The starting design is a 92-residue minibinder modelled against a bacterial Pleckstrin homology domain-containing protein from Sphingomonadales.

Target: MGLINATVWDTADAAEDLAYALGRGEVMRMAFKLVRDSIIFTDRRILMIDVQGLTGSKKRFVTIPYRAITTFTLESAGHFDLDTEVTLTVSGSPPIAFNVSRGADVPGLVTLLTEYLAPGK

Starting design: MSIFEKIVKQFKKDKKLSKEDLKELFNLIDELIQEYDINMVILEYDEDKIENFKPRNKKGKVIAEKKIKLPGGKSIDFYLDKDGNIIKAEIN

The binder's first strand pairs with a target strand, backbone to backbone, while its second helix lies against target Y20, A21, R24 and R44. All structures and binding effects described here are computed, not measured in a laboratory. The starting design is the first running best.

Does the L43N replacement enhance binding to the target?

Prediction: No, it reduces binding. Binder L43, in the first strand, makes a backbone hydrogen bond with target F61. Asparagine could keep that bond, yet the mutant has no reliable placement, suggesting the side chain matters too.

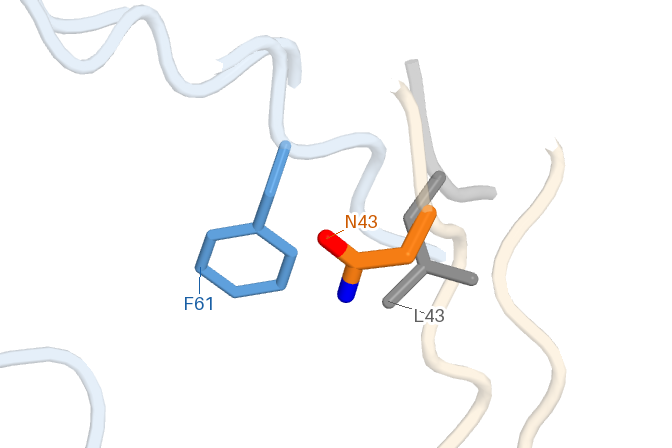
L43N beside target F61, with the old side chain gray, the new one orange and the target blue. The close-ups each come from a single predicted structure, whose polar contacts are dashed; some don't hold up in repeat predictions, and the text doesn't count them.

Relative to the running best, is L43Q a tighter or a looser binder?

Prediction: Looser. Glutamine reaches farther than asparagine, but the pairing with target F61 is again uncertain. Polarity may be the problem, more than length.

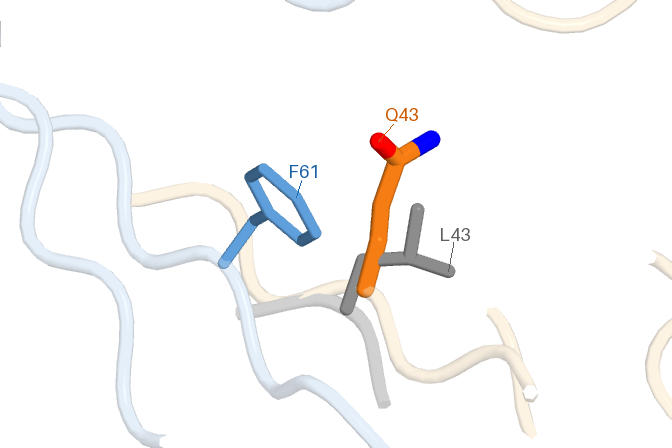
L43Q beside target F61.

Does E47L make this binder stickier?

Prediction: No, less sticky. Binder loop residue E47 shares a backbone hydrogen bond with target S57 and a salt bridge with target K59. Leucine cannot form that bridge, which may explain why no clear binding mode emerges.

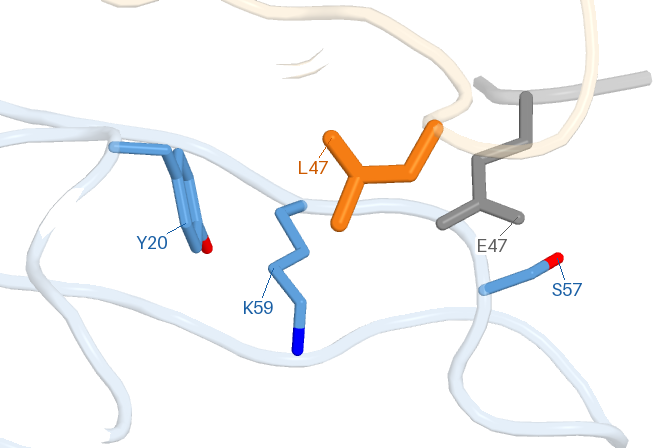
E47L with target Y20, S57 and K59.

If the binder carried V41R, would binding get stronger?

Prediction: No, it would weaken. Binder V41 pairs its backbone with target T63. Valine's compact, branched shape suits strands; long, charged arginine plausibly fits less well, and the mutant's position is unresolved.

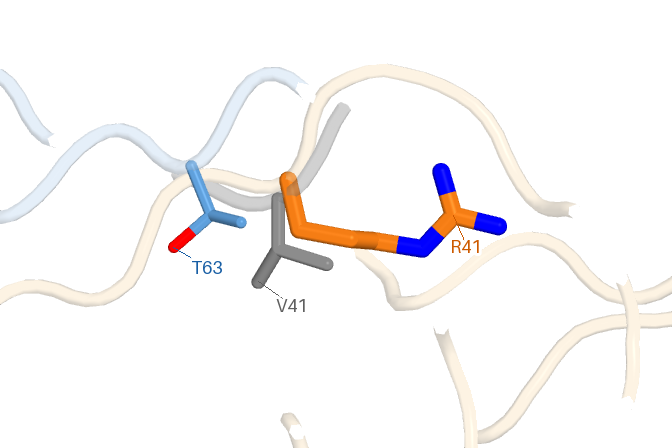
V41R beside target T63.

After D30P and D37Q together, does binding go down?

Prediction: Yes, probably. Binder helix residue D30 forms a salt bridge with target R44, and loop residue D37 with target R67. The mutant lacks both charges and a dependable pose. Proline may also distort the helix, but neither replacement can be blamed alone.

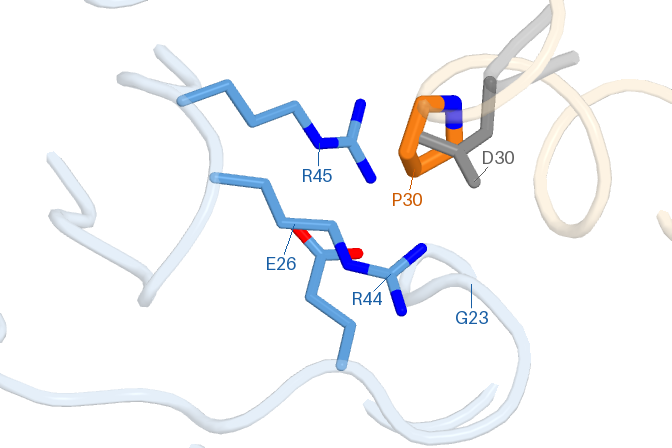
D30P with target G23, E26, R44 and R45.

Does L43M enhance binding?

Prediction: No, binding is about the same. Methionine keeps the backbone bond to target F61 and also rests against that residue. A nonpolar side chain appears to suit this site. The running best keeps leucine.

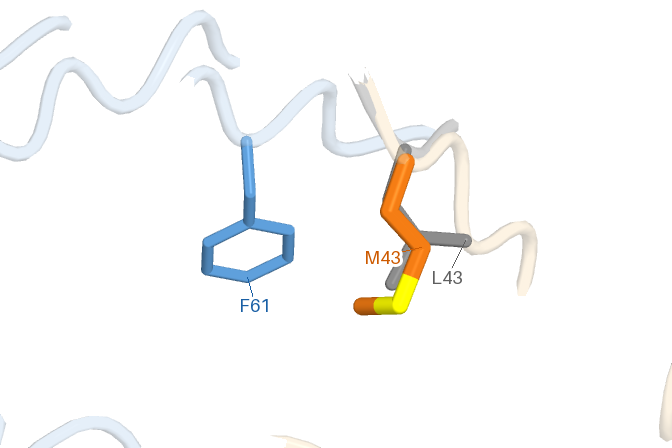
L43M beside target F61.

Is D46L tighter or looser than the running best?

Prediction: Looser. Binder D46, ending the first strand, hydrogen-bonds to target S57 and leans on target K58. Leucine's side chain cannot hydrogen-bond, a likely reason the mutant fails to dock convincingly.

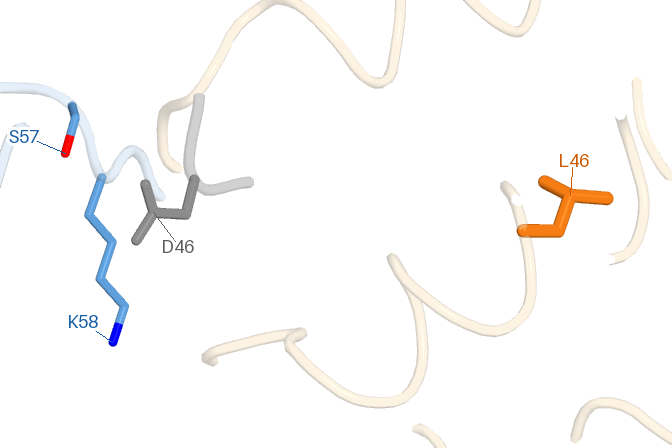
D46L laid onto the earlier design's pose, with target S57 and K58.

Do F26K and V41N together make the binder stickier?

Prediction: No, less sticky. Binder F26 nestles from the second helix against target Y20, A21 and F61, while binder V41 pairs with target T63. Both nonpolar side chains become polar and the placement turns doubtful; their separate effects are unknown.

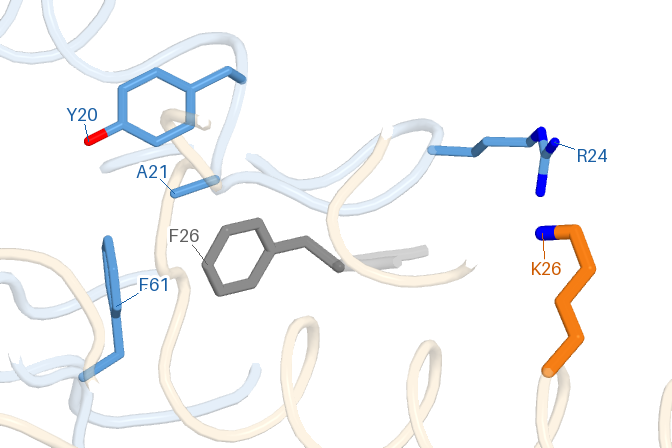
F26K laid onto the earlier design's pose, with target Y20, A21, R24 and F61.

Would binding get stronger with E24A?

Prediction: No, it would weaken. Binder E24, in the second helix, only grazes target R24, yet the mutant has no settled pose. Lost charge attraction is possible, but the contacts do not explain the result.

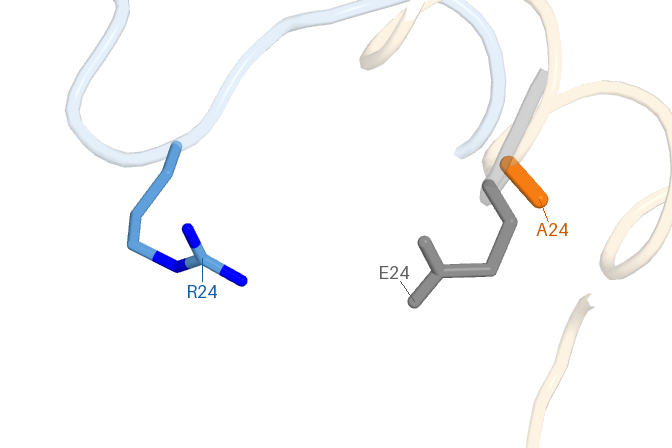
E24A beside target R24.

Does binding drop after L43K?

Prediction: Yes, it drops. Lysine is long and flexible like methionine, but charged, and the pairing with target F61 becomes uncertain. This supports the inference that binder position 43 prefers a nonpolar residue.

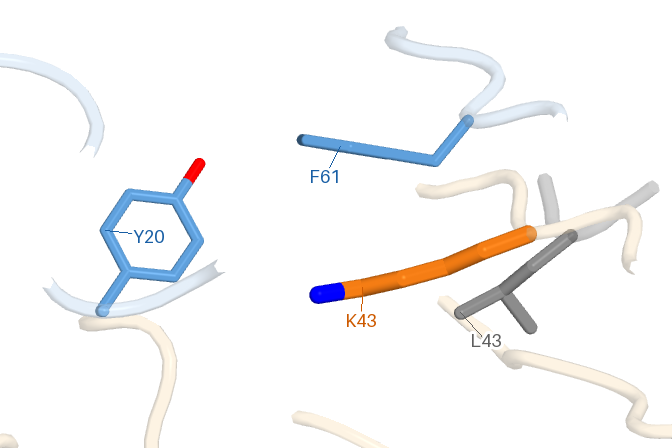
L43K with target Y20 and F61.

Does I42Y enhance binding?

Prediction: No, it reduces binding. Binder I42, in the first strand, lies against target R60 and V62. Tyrosine's ring may be too bulky there, and the mutant cannot be placed reliably.

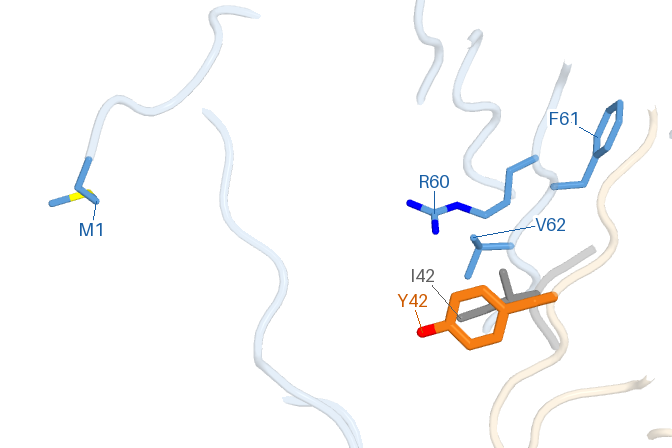
I42Y with target M1, R60, F61 and V62.

With N27I and M40E, is the binder tighter or looser?

Prediction: Much tighter. On the binder's helix, I27 touches target R24 as asparagine does. On its strand, M40 contacts target V62, I64, V90 and S93, whereas E40 keeps V62 and hydrogen-bonds to S93. Binder L22 and L43 also gain contact with target Y20 and F61, respectively. The hydrogen bond and added nonpolar packing may both help, though neither replacement is tested alone. Both carry forward into the new running best.

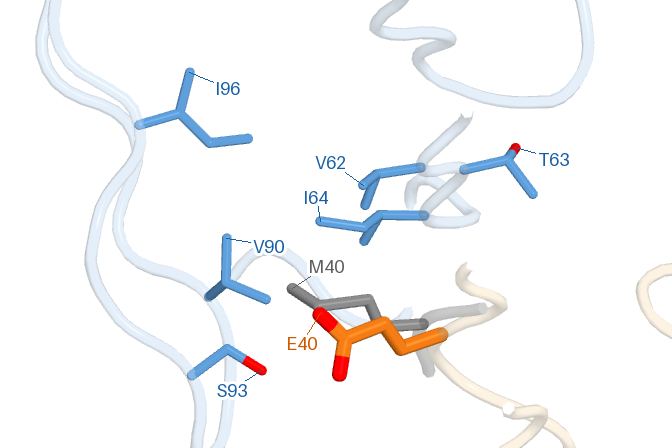
M40E with target V62, T63, I64, V90, S93 and I96.

Does D46P make this running best stickier?

Prediction: No, far less sticky. Like leucine, proline lacks the side-chain oxygens that binder D46 offers target S57, and it may also disturb the strand. No trustworthy pose results.

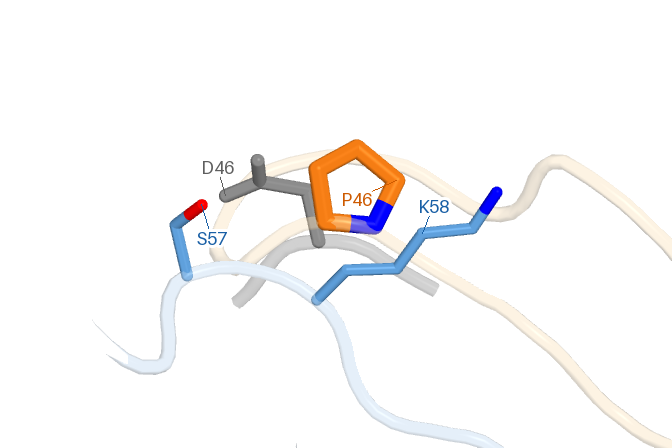
D46P with target S57 and K58.

If the binder carried L25I, would binding get stronger?

Prediction: Yes, it would. Neither side chain at this second-helix position steadily touches the target. Elsewhere, binder N39 gains a hydrogen bond to target R67, and binder K58 to target S93, so the effect seems indirect, perhaps through the binder's internal packing. L25I joins the running best.

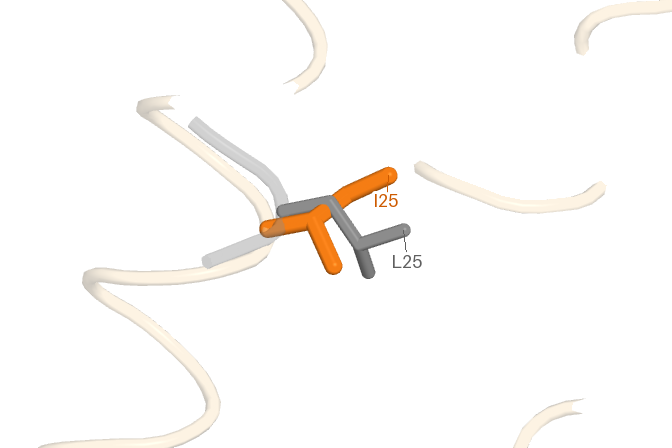
L25I, with no target residue close enough to be drawn.

After K19R, does binding go down?

Prediction: Yes, sharply. Binder K19, in the second helix, only brushes target Y20; arginine presses against it and hydrogen-bonds to it. Binder E40 also gains contact with target V62 and I64. However, binder N39 loses its hydrogen bond to target R67, and binder K58 its bonds to target G92 and S93. These losses may outweigh the gains.

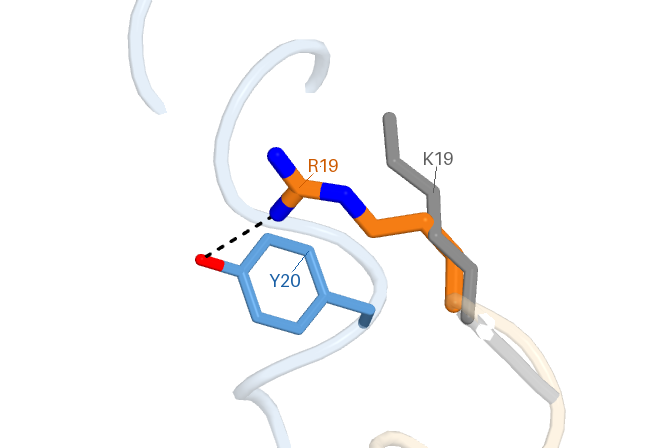
K19R beside target Y20.

Does F26Y enhance binding?

Prediction: No, it reduces binding. Tyrosine still meets target Y20, A21 and F61, but binder L22 leaves target Y20, and hydrogen bonds from binder N39 to target R67 and binder K58 to target G92 disappear. The added hydroxyl may suit this nonpolar patch poorly and shift the binder.

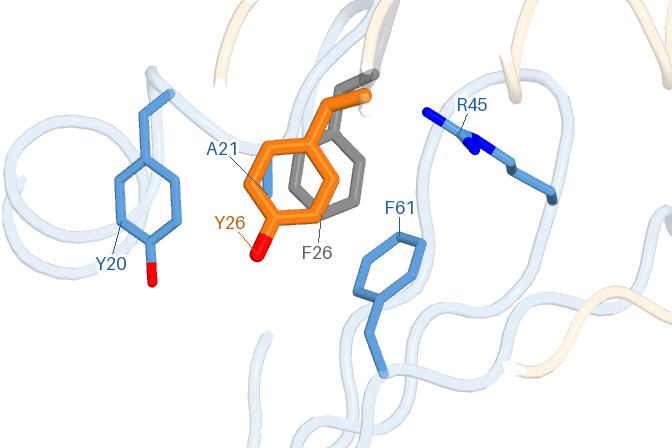
F26Y with target Y20, A21, R45 and F61.

Relative to the running best, is E51L tighter or looser?

Prediction: Tighter. Binder E51, in the second strand, has no lasting target contact. Leucine settles against target K58, plausibly along the lysine's hydrocarbon stem. The gain comes despite losing the hydrogen bond from binder N39 to target R67, and E51L is kept.

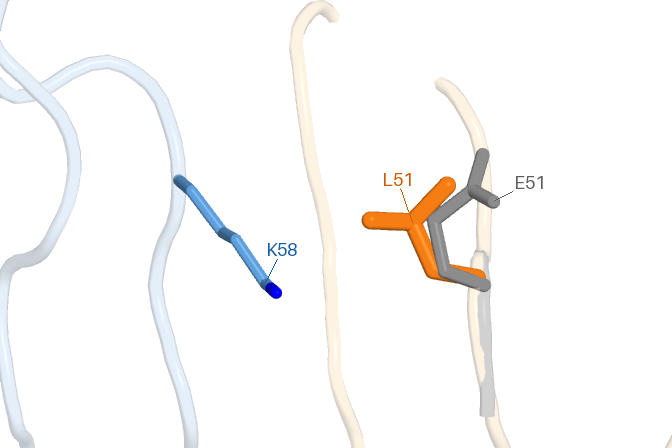
E51L beside target K58.

The best design overall carries L25I, N27I, M40E and E51L. It is predicted to bind far better than the start, with a confidently modelled interface.

Final design: MSIFEKIVKQFKKDKKLSKEDLKEIFILIDELIQEYDINEVILEYDEDKILNFKPRNKKGKVIAEKKIKLPGGKSIDFYLDKDGNIIKAEIN

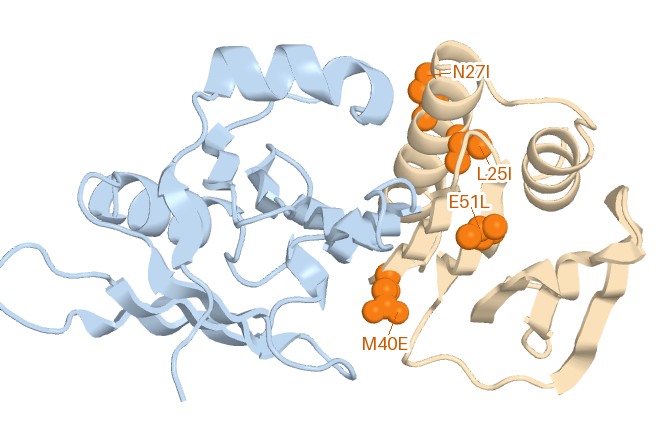
The final complex, with the target pale blue, the binder pale orange and side chains that differ from the start as orange spheres.

What does this target want from a binder?

The predictions favor a strand whose backbone at binder positions 41, 43 and 45 pairs with target T63, F61 and K59. Along it they favor valine at 41, isoleucine at 42, leucine or methionine at 43, and aspartate at 46 to reach target S57. Binder E44 adds a salt bridge to target R60, and leucine at 51 covers target K58.

On the binder's helix, they favor phenylalanine at 26 against target Y20, A21 and F61, and isoleucine at 25 away from the interface. Binder D30 bridges to target R44, and binder I33 rests on target T63 and P65. Binder I27 and E40 are favored as a pair, meeting target R24 and S93.

The predictions argue against polar or charged residues at binder position 43, arginine at 19 or 41, tyrosine at 26 or 42, and leucine or proline at 46. E24A and E47L also fare worse in the starting design, although neither position is among the final design's steady contacts.